Shaping an antibody Fv against Legionella RlpA

A tyrosine on a short helix marks this site on the endolytic peptidoglycan transglycosylase RlpA from Legionella, between further aromatic residues and a stretch rich in lysine and arginine.

Target: MRIAIKTMHCFVITGLLLSLTACMKTKHQAHEPASYKVRGKVYTPLRSAKGYKARGLATFYGKRFHHRKTSNGERYNMYSMTAAHPTLPFNTRLRVRNLKNGRTVVVRINDRGPFYSTRLIDLSYAAASRLGITSSSMVEIQALS

Starting Fv: VH: QVQLVQSGAEVKKPGSSVKVSCKASGGSISDIDVSWVRQAPGQGLEWMGWIVPKLDRTNYAQKFQGRVIITADESSNTAYMELNSLKSEDTAVYYCAKESVKPLSDDDDDDTEYFVIWGQGTMVTVSS VL: DIVLTQTPLSLPVSLGDQASISCRSSQSLVDDDGETWLHWYLQKPGQSPKLLIYKVSNRASGVPDRFSGSGSGTDFTLKISRVEAEDLGVYFCSQIGEYDIWTFGAGTKLELK

Computed backbone of the complex, before any changes:
């Protein structure tokens, strides 16, 4: 998103009105996740996953990453049904459908990534296993509620 | 500490199969990943594949796809590698090896848990 | 497919010499998180391989500080500052890439002149 406090124009009216403007804009943006930068590219997390649906390439974490910290402060558990997405809110639950074979699973977003990639999502080992993904596959992801 | 003990040496005819066992002690086979690596006489190491027993998930090197079957049996605490359609160039020492997989309850941020423990090796000789 | 090329294949030394072994990868070994999963193993005569160095430069438990690893991207080096008799054997580099596929170099035999 958008620079909700987007504009220096607010700063021209700065003294008194900035206080009022900040209050109003803070009401709409108080809960917006912060943007972050990875090797020069900016990623802006979505406020909500409501209605989110996308198709793209899925891969999975290698087993060597087991127990390493994820972006939301958890540790990656290769046996859990989790995934990484660069912008979906943490704890979003997704239905993931493997378009090659029609299998589906539900995963929870607990990490960021993939970055600098045409990949849509990186799945846990367990999620990939249940989906029959041995390297990569096209999937459809759909946020649940 | 997990230890890996392999089955004994075997002599096989071309065209037959061999099944090498790798028994874990000091821990459960379901808590480790098992790789199979072979070494022909005077040659280097060649990765064949691995299994994640808890997920019953395997991956095989392209060279061995269709000839190798890697399995694990939790009740006997043993992993197996079966190589079919044996040829003389399959004569080698076959190793099972585990990679360290950190327990989830460990709060240590140290990546030193990535250790490999090898079985003692199993010589398989394929001769006419 | 990743190929690891070791040089030299044979390295004759005298005890007390410094030794240096090269491992080159056909492509970068840096993963999406900036980690490099290149390892070194020592196989002594009649023994299974044993881990010596993991992730380029980290010594495994019990490995003396005369061993050091370095490198980045595609070029990696193992150095032994003063070779001892117990260091003789074959050194392998290895990498674990996408989908946890292992690749090994052909090995470098460290042997007495």
């Amino acid at each position: 998103m958008r620079i909700a406090i987007k504009t220096m124009h607010c700063f021209v009216i700065t003294g008194l009105l900035l206080s009022l403007t900040a209050c109003m804009k803070t009401k709409h943006q108080a809960h917006e996740p912060a943007s972050y930068k990875v090797r020069g590219k900016v990623y802006t997390p979505l406020r909500s996953a409501k209605g989110y649906k996308a198709r793209g390439l899925a891969t999975f974490y290698g087993k060597r990453f087991h127990h390493r910290k994820t972006s939301n402060g958890e540790r990656y558990n290769m046996y859990s049904m989790t995934a990484a997405h660069p912008t979906l809110p943490f704890n979003t639950r997704l239905r993931v459908r493997n378009l090659k074979n029609g299998r589906t699973v539900v995963v929870r977003i607990n990490d960021r990534g993939p970055f600098y990639s045409t990949r849509l999502i990186d799945l846990s080992y367990a999620a990939a296993s249940r989906l029959g993904i041995t390297s990569s596959s096209m999937v459809e992801i759909q946020a649940l509620s | 500490q997990v230890q890996l003990v392999q089955s004994g040496a075997e002599v096989k005819k071309p065209g037959s199969s061999v099944k090498v066992s790798c028994k874990a002690s000091g821990g459960s086979i379901s808590d480790i990943d098992v790789s199979w690596v072979r070494q022909a006489p005077g040659q280097g190491l060649e990765w064949m594949g691995w299994i994640v027993p808890k997920l019953d998930r395997t991956n095989y090197a392209q060279k061995f796809q269709g000839r190798v079957i890697i399995t694990a049996d939790e009740s006997s605490n043993t992993a197996y590698m079966e190589l079919n359609s044996l040829k003389s160039e399959d004569t080698a020492v076959y190793y099972c090896a585990k990679e360290s997989v950190k327990p989830l309850s460990d709060d240590d941020d140290d990546d030193t848990e990535y250790f490999v423990i090898w079985g003692q090796g199993t010589m398989v000789t394929v001769s006419s | 497919d990743i190929v690891l090329t070791q040089t030299p294949l044979s390295l004759p030394v005298s005890l007390g010499d410094q030794a240096s072994i090269s491992c080159r990868s056909s492509q970068s070994l840096v993963d999406d998180d900036g980690e490099t999963w290149l390892h070194w193993y020592l196989q002594k005569p009649g023994q299974s391989p044993k881990l010596l160095i993991y992730k380029v430069s980290n010594r495994a438990s019990g490995v003396p500080d005369r061993f050091s690893g370095s490198g980045s991207g595609t070029d990696f080096t193992l150095k032994i500052s003063r070779v001892e008799a117990e260091d003789l054997g074959v050194y392998f580099c290895s990498q674990i890439g996408e989908y946890d596929i292992w690749t090994f170099g052909a090995g470098t035999k460290l042997e007495l002149k």

Every complex here is a computed model, and every outcome a prediction rather than a measurement. Numbering is sequential along each chain. Binder residues carry VH or VL; unprefixed residues are the target's. Each mutant is built on and compared with the reference, the best design so far.

With VH K54L, VL W37G and VL G97W, predicted affinity falls sharply. In the reference, VH K54 in CDR-H2 touches Y79, framework VL W37 lies against R64, and VL G97 in CDR-L3 hydrogen-bonds to R64's backbone. Removing one large ring and inserting another may disrupt R64's surroundings, but the mutant has no reliable pose to confirm this.

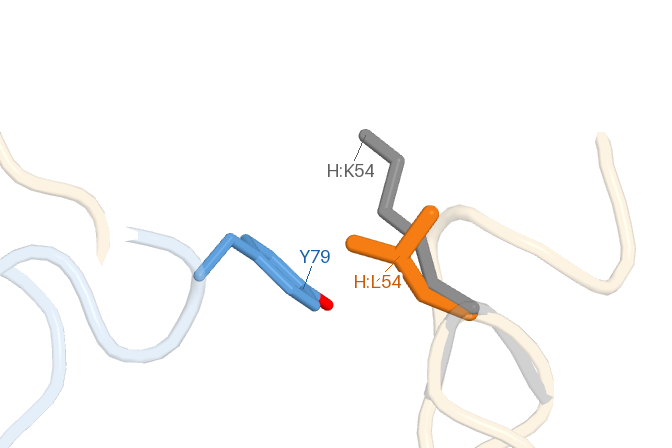
VH K54L overlaid on the reference pose near Y79, with old side chains gray, new ones orange and target residues blue. Only one of the repeated predictions is pictured each time, with dashes for its possible hydrogen bonds; a bond that most other predictions lack is treated as absent in the text.

The CDR-H3 replacements VH E99H and VH S105G lower predicted affinity steeply. The original residues only graze K63 and H67, respectively, and the mutant cannot be placed confidently, so contacts explain little. Lost negative charge near K63 or a looser loop might contribute.

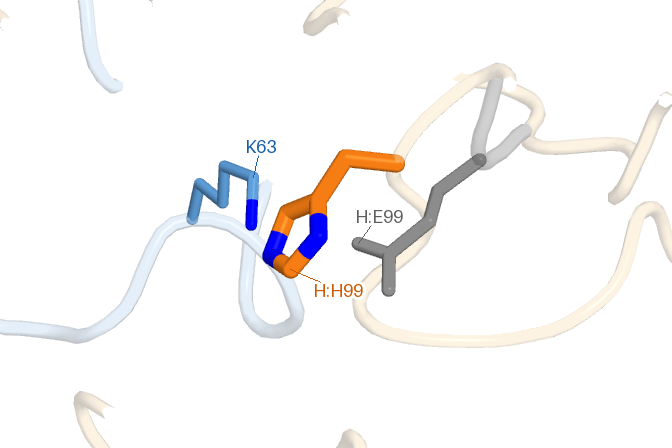
VH E99H overlaid on the reference pose near K63.

Predicted affinity plunges with VL Y99V and VL D100Q in CDR-L3, and the pose becomes uncertain. VL Y99 had rested against F60 and S135. VL D100 had touched G62, hydrogen-bonded to Y125 and K63's backbone, and formed a salt bridge with R64. Losing either the ring or the carboxylate could be responsible.

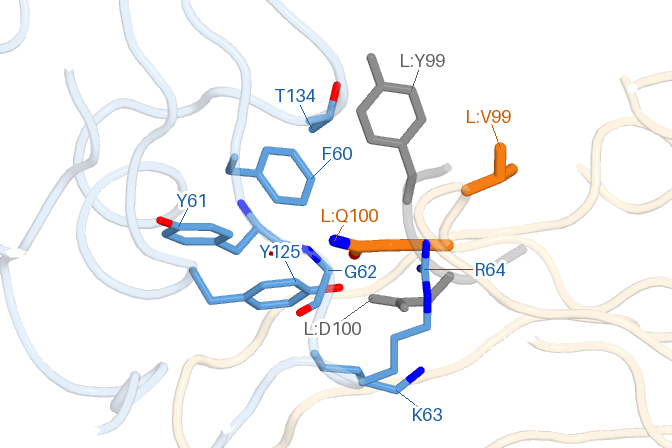
VL Y99V and VL D100Q overlaid on the reference pose near F60, K63, R64 and Y125.

Combining VH I32F, VH R57F and VL Y99F raises predicted affinity, giving a new reference. In CDR-H1, VH F32 reaches K63 and H66, where isoleucine had no steady partner. In CDR-H2, VH F57 gives up arginine's hydrogen bond to I133's backbone but keeps F60, Y125 and S129 and nestles against A128, I133 and T134. VL F99 trades a hydrogen bond to S135's backbone for contact with T59 and S136. Broader packing plausibly helps, though the credit cannot be divided.

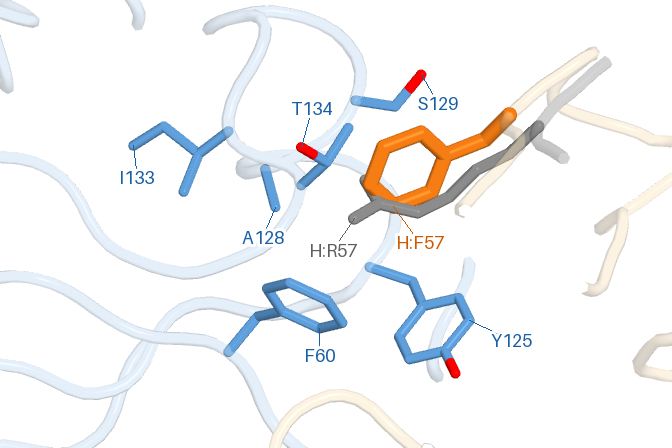
VH R57F among F60, Y125, A128, S129, I133 and T134.

VL G34D with VL D100I brings a large fall in predicted affinity. VL G34, in CDR-L1, had only brushed R39. No dependable pose emerges, but isoleucine cannot supply the side-chain hydrogen bonding or charge that VL D100 offered around K63, R64 and Y125.

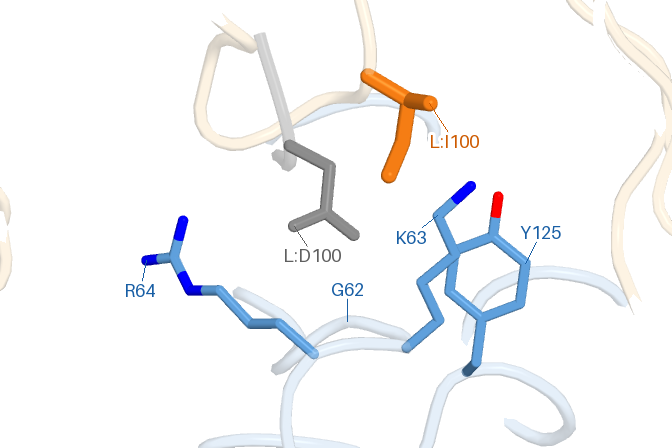
VL D100I with G62, K63, R64 and Y125.

For VH K54W with VL D100L, predicted affinity drops heavily, again without a trustworthy pose. Leucine puts hydrocarbon into the same polar network, and tryptophan might crowd Y79, which the flexible lysine had touched.

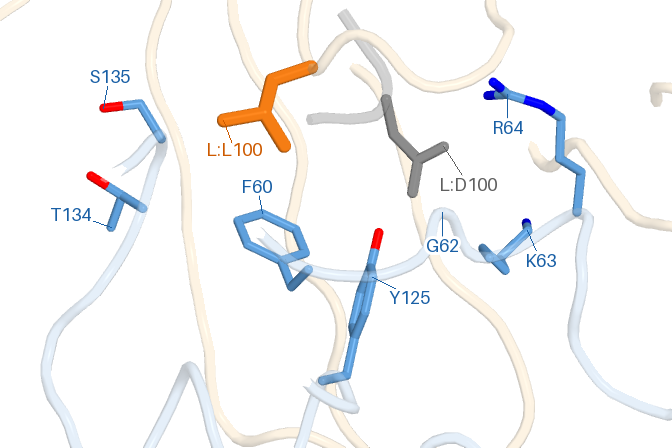
VL D100L overlaid on the reference pose near G62, K63, R64 and Y125.

Pairing VL G34D with VL F99H leaves predicted affinity about level, and the reference stays. VL D34 forms a salt bridge with R39. VL H99 keeps F60 and S135 and hydrogen-bonds to the latter's backbone, but loses T59 and S136. Since VL G34D is tolerated here, VL D100I is the likelier cause of their joint fall.

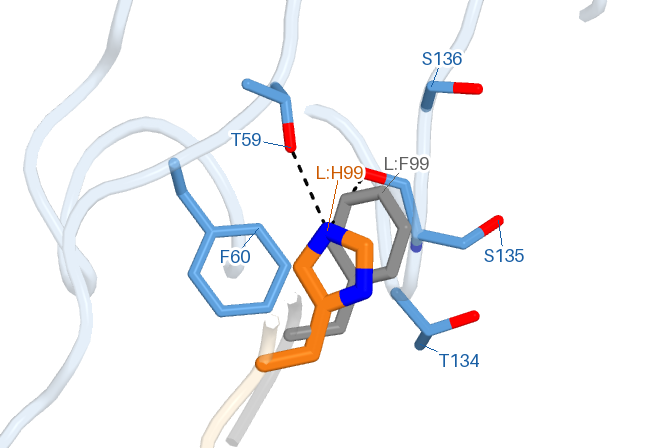
VL F99H near T59, F60, S135 and S136.

Predicted affinity falls with VH F32V, VH L55F and VL D33E. VH V32 loses H66, though it gains M78 and a backbone hydrogen bond with Y79. VH F55, in CDR-H2, exchanges Y125 for S129. VL E33, in CDR-L1, keeps F65 but loses the salt bridge with R68, perhaps because its longer side chain misplaces the charge. Any of these losses could matter.

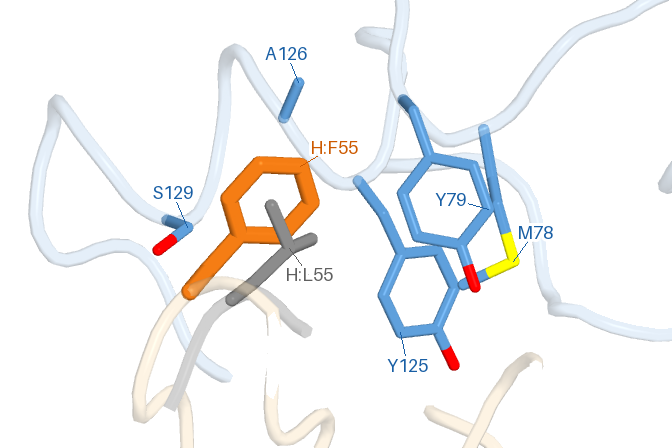
VH L55F near Y79, Y125, A126 and S129.

VH L55I and VH F57H together send predicted affinity far down. VH I55 loses Y79, while VH H57 retains only Y125 and S129, and salt bridges to R75 and R119 vanish elsewhere. The smaller, more polar ring seems to fill the space between F60 and I133 poorly.

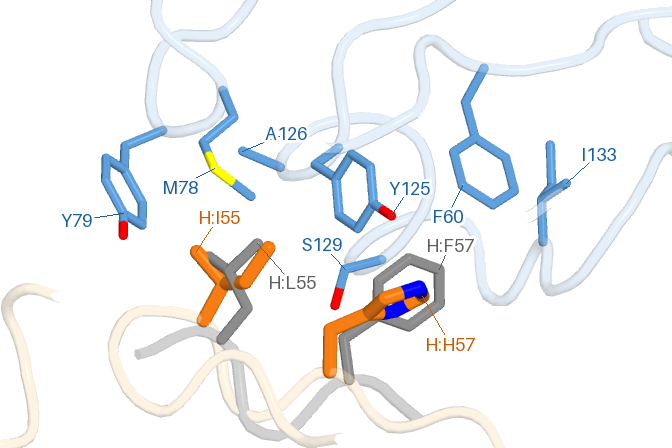
VH L55I and VH F57H near F60, Y79, Y125, S129 and I133.

A steep fall in predicted affinity follows VL E98D and VL D100S, with no credible pose. Shortening VL E98 in CDR-L3 may break its salt bridge with R119. Serine, though polar, lacks the charge and reach that VL D100 brought to R64 and Y125.

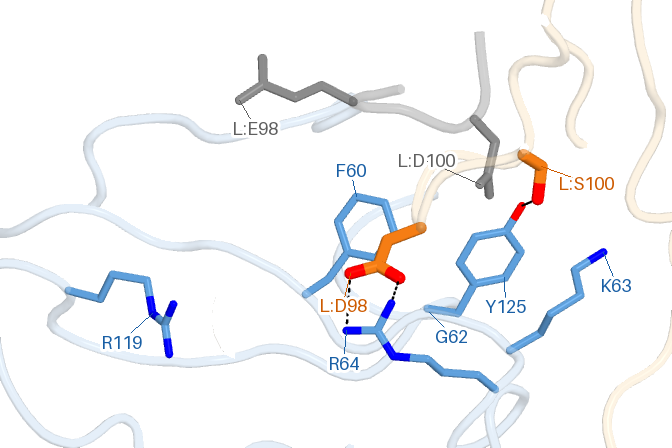
VL E98D and VL D100S overlaid on the reference pose near R64, R119 and Y125.

With VH V101L and VL E35D, predicted affinity rises, and this mutant becomes the reference. Both positions keep their partners: VH L101 in CDR-H3 touches R64, and VL D35 in CDR-L1 pairs with R68. New backbone hydrogen bonds link VH L55 to S129 and VH D106 to R75, so the gain may reflect subtle reseating of the loops.

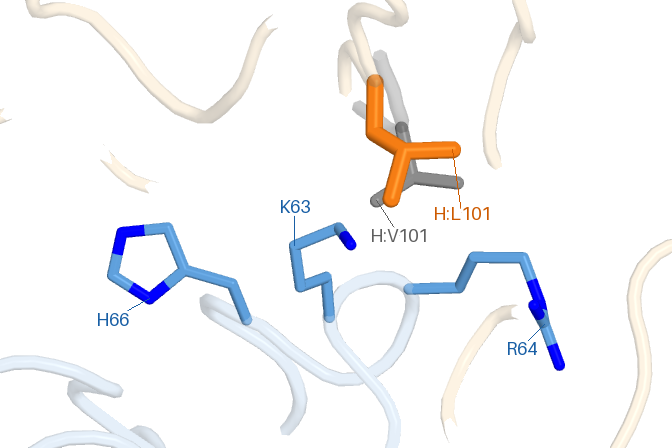
VH V101L near K63, R64 and H66.

Predicted affinity is essentially unchanged by VH P103L and VL I96V, which are not kept. In CDR-H3, VH L103 reaches H67, where proline had no steady contact. In CDR-L3, the smaller VL V96 loses isoleucine's packing and backbone hydrogen bond with R64. Gain and loss may cancel.

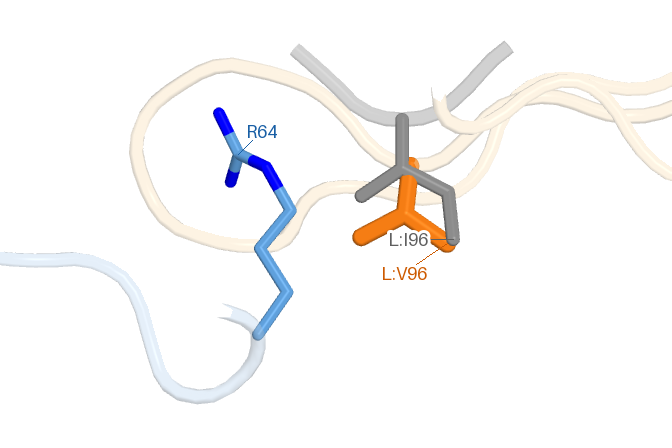
VL I96V beside R64.

VH D33H and VL I96W lift predicted affinity, and both are carried forward. VH H33 in CDR-H1 gives up a salt bridge with K63 but still touches it, and adds packing and a hydrogen bond with Y125. VL W96 spans K63 and R64, whose long hydrocarbon stems suit a flat ring. VL D100 loses its salt bridge with R64, suggesting that this bond alone does not explain the aspartate's apparent value.

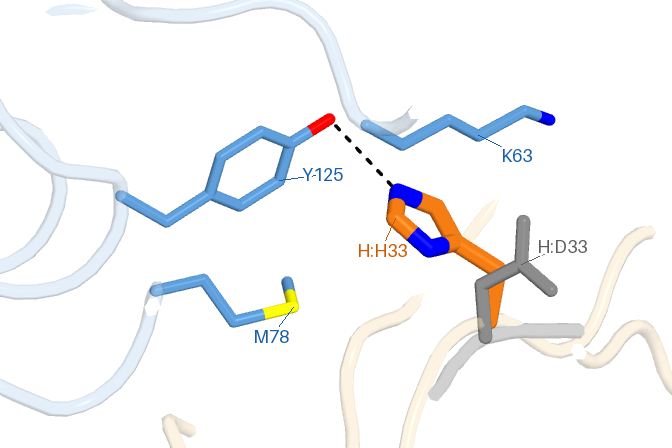
VH D33H near K63, M78 and Y125.

Under VH F32T and VH L55F, predicted affinity falls a long way. VH T32 keeps a backbone hydrogen bond with Y79 but loses the ring's contacts with K63, H66 and M78. VH F55 retains leucine's neighbors without its backbone hydrogen bond to S129. Both mutants that shrink VH F32 also carry VH L55F, so the effects cannot be separated.

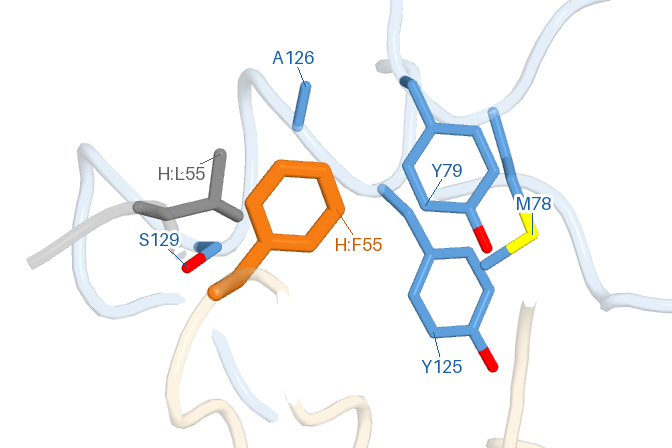
VH L55F near M78, Y79, Y125, A126 and S129.

VH F57I with VL D33E cuts predicted affinity sharply. VH I57 touches only S129, and VH H33 and VH W50 both lose Y125, suggesting that the phenylalanine helps seat this whole region. VL E33 again loses R68, instead meeting F65, M1 and R2.

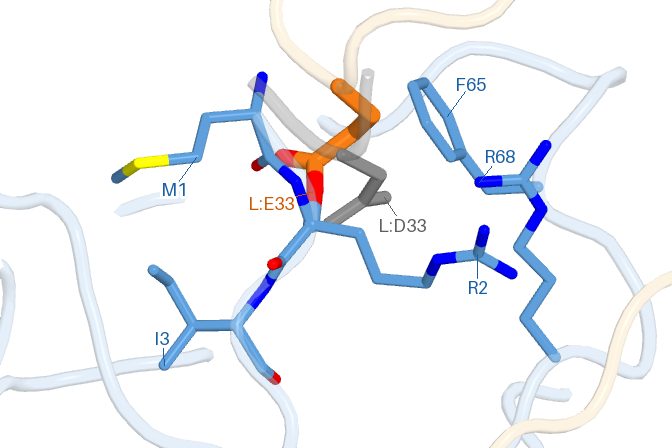
VL D33E with M1, R2, F65 and R68.

The best design carries VH I32F, VH D33H, VH R57F, VH V101L, VL E35D, VL I96W and VL Y99F. Its interface is confidently modeled, and its predicted affinity is far above the starting Fv's.

Final Fv: VH: QVQLVQSGAEVKKPGSSVKVSCKASGGSISDFHVSWVRQAPGQGLEWMGWIVPKLDFTNYAQKFQGRVIITADESSNTAYMELNSLKSEDTAVYYCAKESLKPLSDDDDDDTEYFVIWGQGTMVTVSS VL: DIVLTQTPLSLPVSLGDQASISCRSSQSLVDDDGDTWLHWYLQKPGQSPKLLIYKVSNRASGVPDRFSGSGSGTDFTLKISRVEAEDLGVYFCSQWGEFDIWTFGAGTKLELK

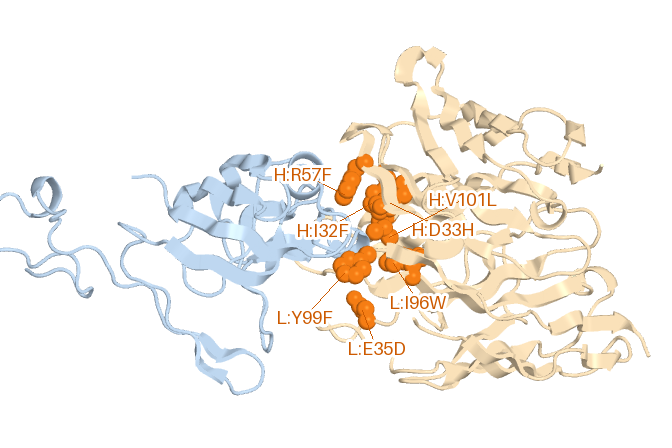
The final complex, with the target pale blue, the binder pale orange and side chains that differ from the start as orange spheres.

The predictions favor enclosing Y125 and its neighbors with rings and hydrophobic side chains: VH H33, VH W50, VH L55 and VH F57, with a ring at VL 99 against F60. Around K63 and R64 they favor VH F32, VH L101, VL W37 and VL W96, with VH E99 supplying a countercharge. VL D100 is best kept, since every mutant replacing it falls sharply, although each carries another change. R68 appears to suit short acids at VL 33 and VL 35. The changes to avoid, all judged in combination, are smaller side chains at VH 32 or VH 57, phenylalanine or isoleucine at VH 55, glutamate at VL 33, and a neutral residue at VL 100.